A helical minibinder against a VapC family toxin

The binder covered a helical surface of a type II toxin-antitoxin system VapC family toxin from Chloroflexia, where nonpolar side chains lay among threonines and charged residues. It had 85 residues and met this surface with its first two helices. Every structure and binding outcome described here was computed, and none came from experiment.

Target sequence: MAIYYADSSALTKRHVVEVGTPWVQALTDSAAGHGFITSRMSVVEVISALNRRQRERMINTVQYMRISTDFMGLCATTYQLVEVTEEVIDRARHLLEQHALRAYDAVQLASALLTDQIVRAGGDPPLLFLAADDRLLTVAQLEGLVVDNPNWHP

Starting binder: EKTLLEDMIEMYREYKERKGEEALKVFISVVAKFAWKELEDELEKAKSKEEFKEVARKKFGELSEDQKEFLDELFDALLEEKRRR

Predicted structure:
């Protein structure tokens, strides 16, 4: 059993068929027994990504409804959604002062770093940070997280 | 060419038969929140489940029991969504 913190880019790969989708699907299968944590903000980010793909006609309305249904279902049953607290916001601000990150990336990374502290304090191995954005992963590694990318697993 | 409503009814059957009750509830919620207002003015104007189903019957023909169940659940979800907004 491993503990994963998934950025919204990795979660989107689970639900929209792209490079790495089979790998993410295997990790999130209940039979694998892994824990999956993400920010509650990921709901907004994944839905935004789906809306964009629909506007660009990369998915149709039926696909949108099916993907949205599957994602929201996993949020209710499988993914652990952590809150965006003031501590997360403060940590995200410090990350932005030191790194070239988008605001949403900084919040996700801050959330992952604080979650990793809790995981390690509980005696578990370090969490694995998943994202499909190499720039974000580079910063995550500099901040001490173990990382992986669905794009590395075609 | 299928309408969006026809597609939603087919998905309802799939979720009911293969995905379980929790997935079905999530599906109905998604339909109510994101797609329904773009379908038909006549469906949005219905004031009862019976009117709702009658509009659907006129457009698509006789309704199966699964289709009636879907429309009943969708009507409840749409009413709840309007109340929240």
């Amino acid at each position: 059993m491993a503990i994963y913190y998934a950025d919204s880019s990795a979660l989107t790969k689970r639900h929209v068929v792209e490079v790495g989708t089979p790998w993410v699907q295997a990790l999130t299968d209940s039979a694998a027994g892994h824990g999956f944590i993400t920010s509650r903000m990921s709901v907004v980010e994944v839905i935004s990504a789906l809306n964009r793909r629909q506007r660009e006609r990369m998915i149709n309305t039926v696909q949108y409804m099916r993907i949205s249904t599957d994602f929201m279902g996993l949020c209710a049953t499988t993914y652990q959604l952590v809150e965006v607290t003031e501590e997360v916001i403060d940590r995200a601000r410090h990350l932005l002062e030191q790194h070239a990150l988008r605001a949403y990336d900084a919040v996700q990374l801050a959330s992952a770093l604080l979650t990793d502290q809790i995981v390690r304090a509980g005696g578990d191995p370090p969490l694995l940070f998943l994202a499909a954005d190499d720039r974000l992963l580079t910063v995550a590694q500099l901040e001490g997280l173990v990382v992986d990318n669905p794009n590395w697993h075609p | 060419e299928k309408t969006l409503l026809e597609d939603m009814i087919e998905m309802y059957r799939e979720y009911k038969e293969r995905k379980g009750e929790e997935a079905l509830k999530v599906f109905i919620s998604v339909v109510a929140k994101f797609a329904w207002k773009e379908l038909e003015d006549e469906l949005e104007k219905a004031k009862s489940k019976e009117e709702f189903k009658e509009v659907a019957r006129k457009k698509f023909g006789e309704l199966s029991e699964d289709q009636k169940e879907f429309l009943d659940e969708l009507f409840d979800a749409l009413l709840e969504e309007k109340r929240r907004r």

Each variant was built on the best design so far, called the working design, and compared with it. Replaced residues always belong to the binder, and the residues they touch belong to the target.

The first variant changed methionine 11 to arginine and tyrosine 15 to phenylalanine. Met11 had rested on Val62, Met65 and Arg66, while Tyr15 lay against Thr69 and hydrogen-bonded to Asp70. The prediction marked this as probably a worse binder. No reliable pose emerged, perhaps because a positive charge now faced the target's Arg66 and the hydroxyl that reached Asp70 was gone.

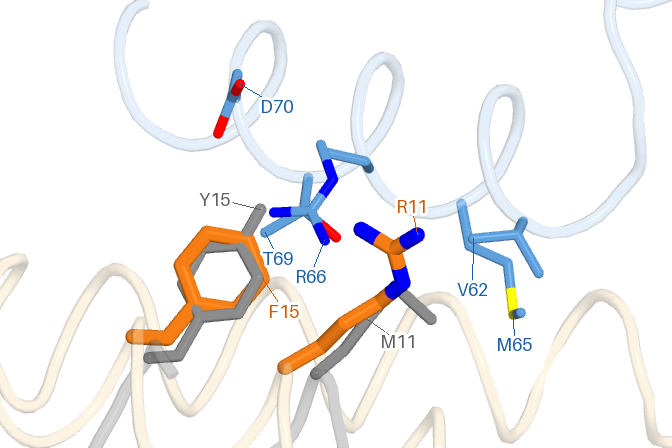
Methionine 11 to arginine and tyrosine 15 to phenylalanine, overlaid on the earlier pose near target Val62, Arg66 and Asp70, with old side chains gray, new ones orange and target residues blue. Throughout, dashed lines are the polar contacts of just the one model drawn; the text goes by what most predictions agree on, which may be fewer bonds.

Next came leucine 4 to tyrosine, glutamate 14 to arginine and phenylalanine 27 to isoleucine. Leu4 had touched Thr61, Glu14 had formed a salt bridge with Arg66, and Phe27 had met Thr69. On this prediction, the replacements would make binding weaker. The binder could not be placed with confidence. Turning an attraction to Arg66 into a repulsion was one plausible cause.

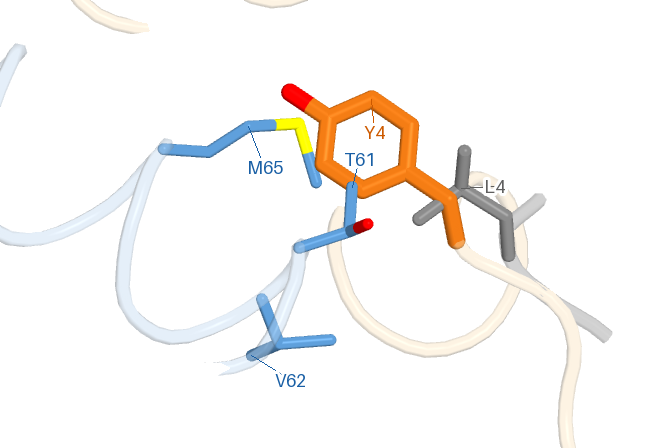
Leucine 4 to tyrosine, overlaid on the earlier pose beside target Thr61, Val62 and Met65.

Another variant combined tyrosine 15 to asparagine, valine 26 to serine and valine 30 to leucine. Tyr15 had engaged Thr69 and Asp70. On the second helix, Val26 had covered Thr69, Met72 and Gly73, and Val30 had covered Met65 and Ser68. The target was expected to find this a looser partner. Its pose was uncertain, but smaller polar residues at 15 and 26 would probably leave Thr69 poorly covered.

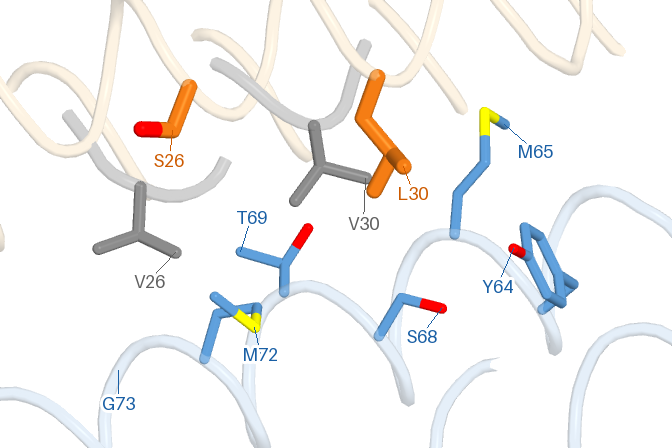
Valine 30 to leucine and valine 26 to serine, with target Met65, Ser68, Thr69 and Met72.

Leucine 4 to proline was then paired with lysine 19 to valine. Leu4 had sat against Thr61, and Lys19 had only grazed Asp70. The variant was predicted to lose affinity and gave no dependable pose. Proline lacks a backbone amide hydrogen and valine is a modest helix former, so the first helix may have suffered.

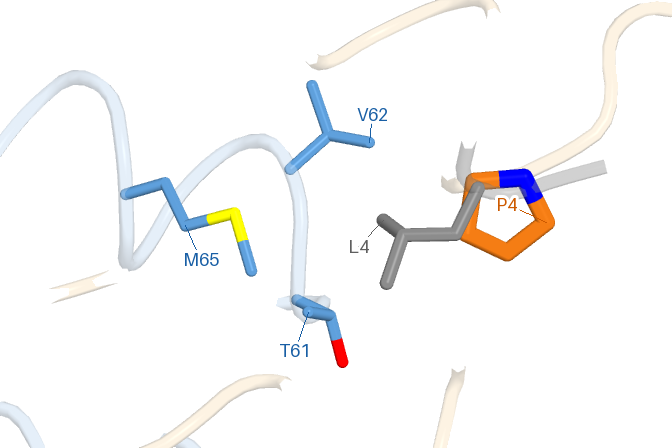
Leucine 4 to proline, near target Thr61, Val62 and Met65.

The following variant introduced aspartate 7 to glutamine, methionine 11 to leucine and valine 26 to isoleucine. Asp7 had touched Val62, Met11 had spanned Val62, Met65 and Arg66, and Val26 had met Thr69, Met72 and Gly73. The modelled complex showed improved binding, and this became the working design. Gln7 stayed on Val62, Leu11 lay on Val62 and Arg66, and Ile26 lay on Thr69 and Met72. The binder's Tyr15 also gained a hydrogen bond to the backbone of the target's Arg66. Removing a charge beside nonpolar Val62 and refining the hydrophobic fit may both have helped.

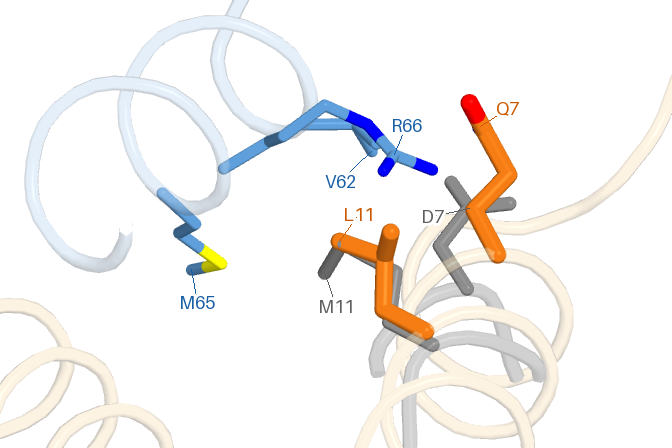
Methionine 11 to leucine and aspartate 7 to glutamine, with target Val62, Met65 and Arg66.

Glutamine 7 to isoleucine, tyrosine 15 to histidine and phenylalanine 27 to tryptophan were tried together. Gln7 had rested on Val62, Tyr15 had engaged Arg66, Thr69 and Asp70, and Phe27 had brushed Met65 and Thr69. These replacements greatly reduced predicted affinity, leaving no trustworthy pose. Histidine may have been too short to reproduce tyrosine's hydrogen bonds, and tryptophan too large for its space.

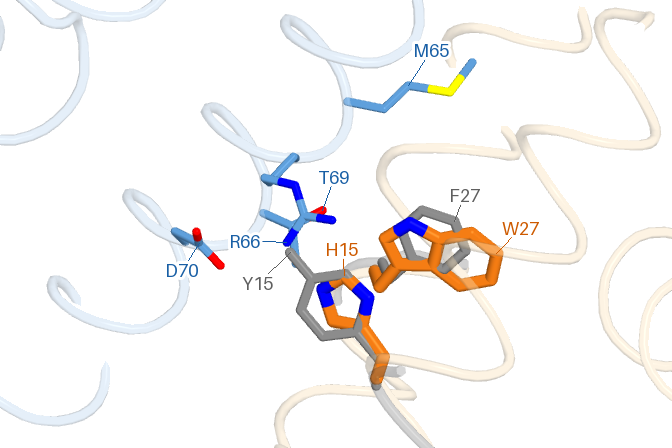
Tyrosine 15 to histidine and phenylalanine 27 to tryptophan, overlaid on the earlier pose near target Met65, Arg66, Thr69 and Asp70.

Then came leucine 11 to glycine, isoleucine 26 to leucine and phenylalanine 27 to leucine. Leu11 had covered Val62 and Arg66, Ile26 had covered Thr69 and Met72, and Phe27 had lightly touched Met65 and Thr69. The prediction pointed to a much worse binder, whose placement was unresolved. Glycine was a likely contributor, since it removes the packing side chain and tends to loosen a helix.

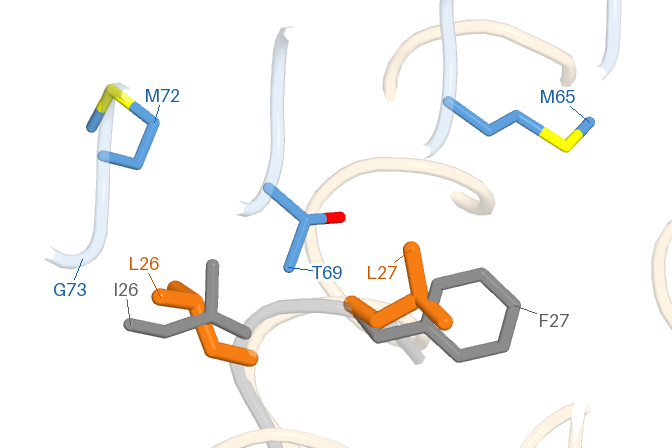
Isoleucine 26 to leucine and phenylalanine 27 to leucine, overlaid on the earlier pose near target Met65, Thr69 and Met72.

The next variant carried alanine 23 to valine, phenylalanine 34 to tyrosine and leucine 78 to isoleucine. Ala23 had skimmed Thr69, Phe34 had lain on Thr61 and Met65, and Leu78, in the fourth helix, had made no consistent target contact. By this prediction binding would be stronger, so all three were kept. Val23 brushed Thr69 and Gly73, Tyr34 lay against Tyr64, and Ile78 still had no steady partner. Aromatic packing against the target's Tyr64 might have helped, though no replacement was tested alone.

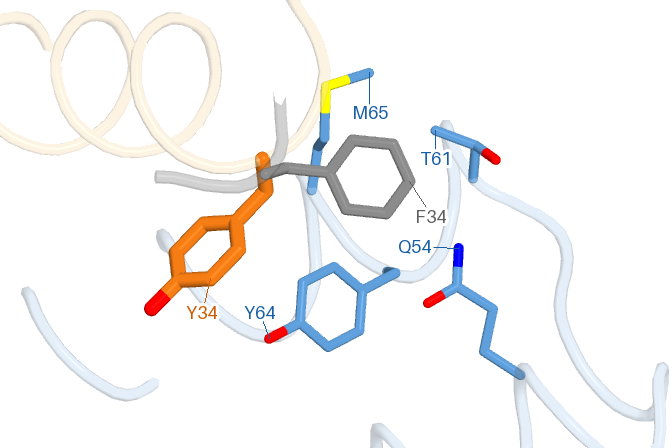
Phenylalanine 34 to tyrosine, with target Gln54, Thr61, Tyr64 and Met65.

Glutamine 7 to tyrosine was combined with valine 30 to methionine, at positions that had touched Val62 and Met65 respectively. The target was predicted to hold this variant more loosely. Both new residues kept those partners, and the binder's Val31 also reached Met65. The contacts did not explain the decline.

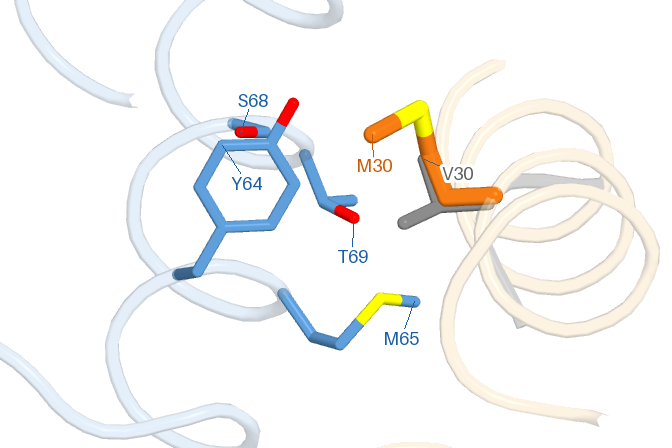
Valine 30 to methionine, with target Tyr64, Met65, Ser68 and Thr69.

Leucine 11 to isoleucine, tyrosine 15 to phenylalanine and glutamate 38 to isoleucine followed. Leu11 had rested on Val62, Tyr15 had lain on Thr69 while bonding to Arg66 and Asp70, and Glu38 had grazed Thr61. This variant was expected to lose affinity. Ile11 met Arg66, Ile38 brushed Met65, and the binder's Tyr34 gained a hydrogen bond to the target's Asn51. Phe15 still covered Thr69 but made no hydrogen bonds, suggesting that the ring alone could not do tyrosine's job.

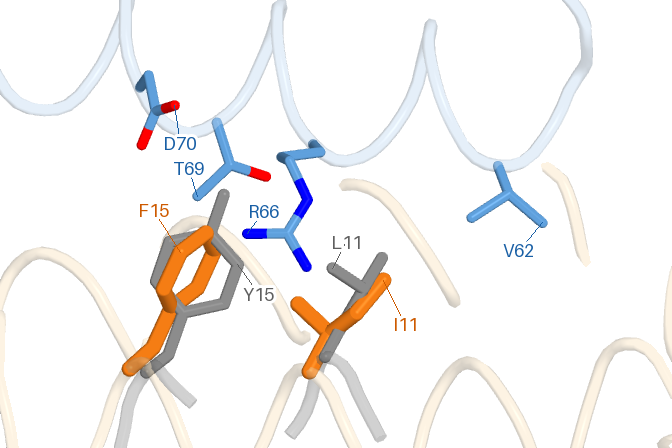
Tyrosine 15 to phenylalanine and leucine 11 to isoleucine, with target Val62, Arg66, Thr69 and Asp70.

Another pair was glutamate 22 to lysine and phenylalanine 52 to leucine. Glu22 had made only glancing contact with Ala76 and Thr77, and Phe52, in the third helix, had no steady contact. The computed complex showed greatly improved binding, and it became the working design. Lys22 settled against Ala76, the binder's Val31 met Met65, and Leu52 remained without a target partner. Lysine's long hydrocarbon stem may have suited Ala76, but Leu52 could also have acted through the binder's own fold.

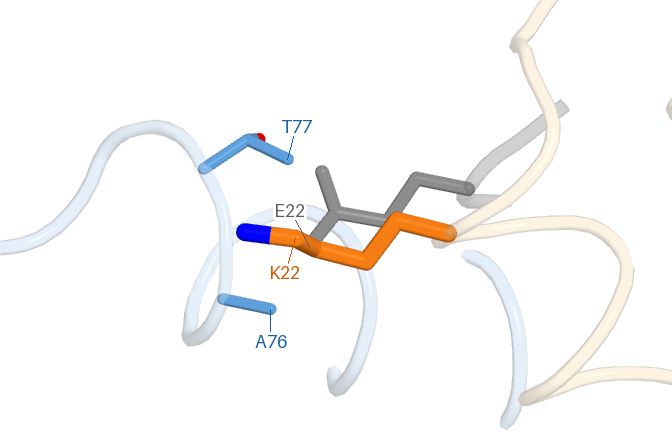
Glutamate 22 to lysine, with target Ala76 and Thr77.

Glutamate 14 to aspartate was then joined with isoleucine 26 to alanine. Glu14 had paired with Arg66, and Ile26 had lain across Thr69 and Met72. The replacements sharply reduced predicted affinity. Asp14 lost the salt bridge, Ala26 scarcely reached Thr69 and Met72, and the binder's Lys22 left Ala76. Both new side chains kept the old chemistry but were apparently too short.

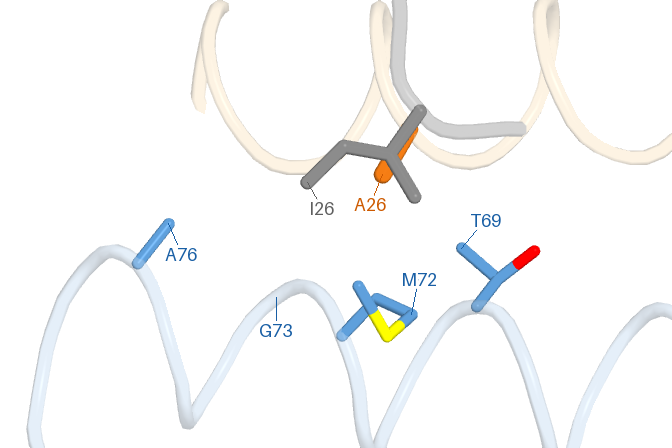
Isoleucine 26 to alanine, with target Thr69, Met72, Gly73 and Ala76.

The next set was glutamine 7 to leucine, leucine 11 to arginine and lysine 22 to aspartate. The old residues had touched Val62, Arg66 and Ala76, in that order. The prediction indicated a far poorer binder. It adopted a different pose, in which none of the new residues held a steady contact. As in the first variant, arginine at 11 may have been repelled by the target's Arg66.

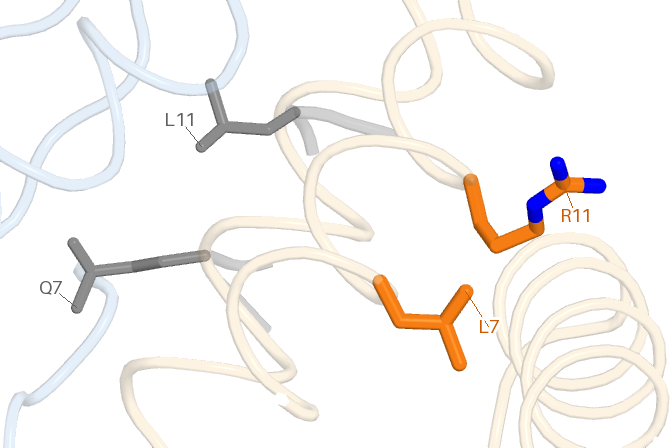
Leucine 11 to arginine and glutamine 7 to leucine, with the old binder overlaid on the new pose and no target residue near enough to draw.

Methionine 8 to phenylalanine, leucine 11 to tryptophan and tyrosine 15 to isoleucine were tested together. Met8 had met Met65, Leu11 had met Arg66, and Tyr15 had engaged Arg66, Thr69 and Asp70. On this prediction, binding would be much weaker. Phe8 stayed on Met65 and Trp11 covered Val62 and Arg66, but Ile15 only skimmed Thr69 and the binder's Gln7 left Val62. The added bulk apparently could not make up for the lost tyrosine, and may itself have crowded the interface.

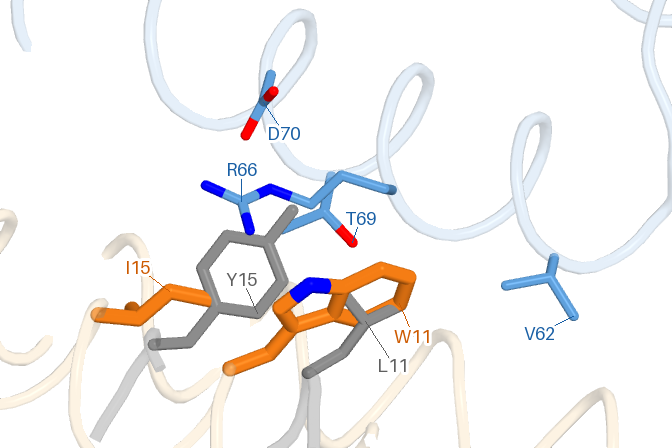
Leucine 11 to tryptophan and tyrosine 15 to isoleucine, with target Val62, Arg66, Thr69 and Asp70.

Then came methionine 8 to leucine, lysine 22 to alanine and valine 23 to alanine. Met8 had rested on Met65, Lys22 on Ala76, and Val23 lightly on Thr69 and Gly73. The target was expected to find this a far looser partner. Leu8 kept Met65, but Ala22 lost its contact, Ala23 merely brushed Thr69, and the binder's Val31 lost Met65. Trimming the start of the second helix probably loosened its seating.

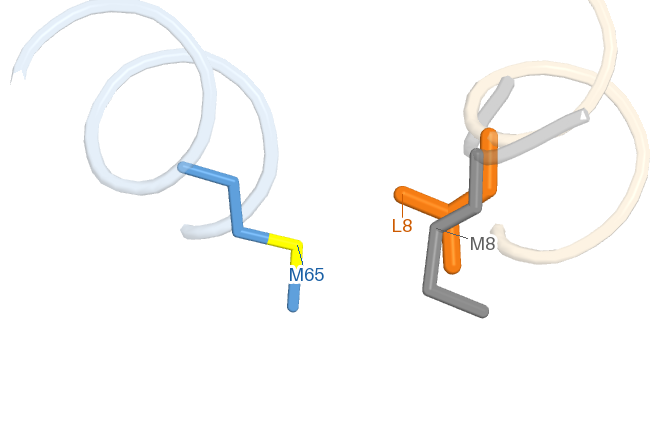
Methionine 8 to leucine, with target Met65.

Another variant made glutamate 14 to tyrosine, lysine 22 to leucine and valine 23 to tyrosine. Glu14 had paired with Arg66, Lys22 had touched Ala76, and Val23 had grazed Thr69 and Gly73. It was predicted to keep about the same affinity, and the working design stayed unchanged. Tyr14 had no steady contact, and Leu22 only brushed Ala76 and Thr77. Tyr23, however, lay on Asp70 and Gly73 and hydrogen-bonded to the backbone of the target's Leu74. These gains may have offset the losses, so the salt bridge did not appear indispensable.

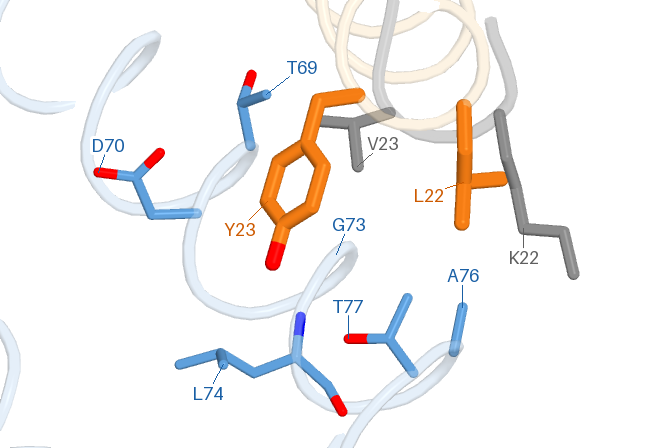
Valine 23 to tyrosine and lysine 22 to leucine, with target Asp70, Gly73, Leu74, Ala76 and Thr77.

Glutamine 7 to threonine was paired with lysine 22 to methionine, at positions that had met Val62 and Ala76 respectively. The modelled complex showed severely impaired binding. Both contacts survived, although the binder's Leu11 lost Arg66. This hardly explained so large a drop, but it suggested that simply touching Val62 and Ala76 was not enough.

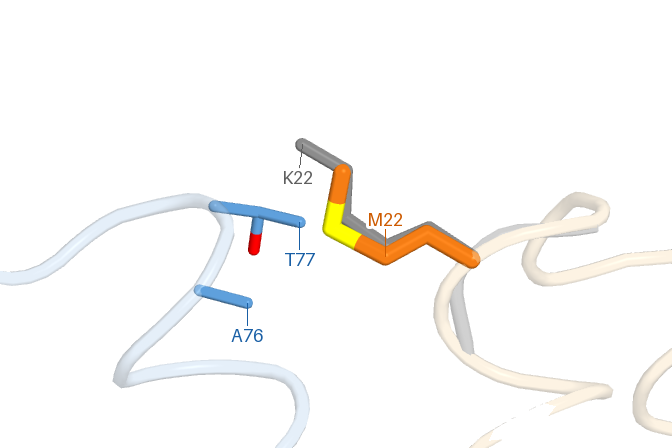
Lysine 22 to methionine, with target Ala76 and Thr77.

Lysine 22 to leucine was also combined with phenylalanine 27 to histidine and valine 30 to leucine. The old residues had lain against Ala76, Thr69 and Met65, respectively. These replacements greatly reduced predicted affinity, and no reliable pose was found. Because Leu22 had appeared in a neutral variant, albeit with different companions, suspicion fell more on the polar ring at 27 and the extra bulk at 30.

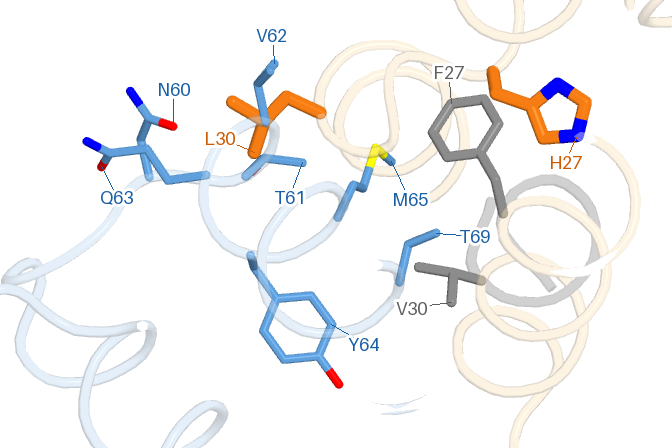
Valine 30 to leucine and phenylalanine 27 to histidine, overlaid on the earlier pose near target Val62, Tyr64, Met65 and Thr69.

The best design overall was the one completed by glutamate 22 to lysine and phenylalanine 52 to leucine. It also carried Gln7, Leu11, Val23, Ile26, Tyr34 and Ile78. It had a confidently modelled interface and was predicted to bind far better than the start.

Final binder: EKTLLEQMIELYREYKERKGEKVLKIFISVVAKYAWKELEDELEKAKSKEELKEVARKKFGELSEDQKEFLDELFDAILEEKRRR

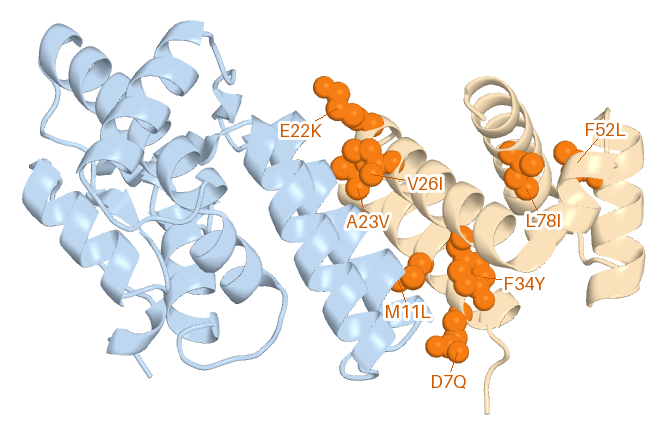
The whole final complex, with the target pale blue, the binder pale orange and side chains that differ from the start as orange spheres.

Since replacements always came in groups, the preferences at single positions remain inferences. On the binder's first helix, the predictions favored glutamine at 7 against the target's Val62, methionine at 8 against Met65 and leucine at 11 against Arg66. They favored a glutamate at 14, long enough to pair with Arg66, though other contacts might compensate for it. Tyrosine at 15 was the most consistent preference: it covered Thr69 and bonded to Asp70 and the Arg66 backbone, and every variant that replaced it fared worse.

On the second helix, the predictions favored lysine at 22 beside the target's Ala76, valine or possibly tyrosine at 23, isoleucine at 26 over Thr69 and Met72, and phenylalanine at 27 against Thr69. Compact valines at 30 and 31 and a tyrosine at 34 gathered around Met65, with that tyrosine touching Thr61 in the final model. The predictions argued against arginine facing Arg66, proline or glycine within the first helix, very small side chains at 26, and anything bulkier than valine at 30.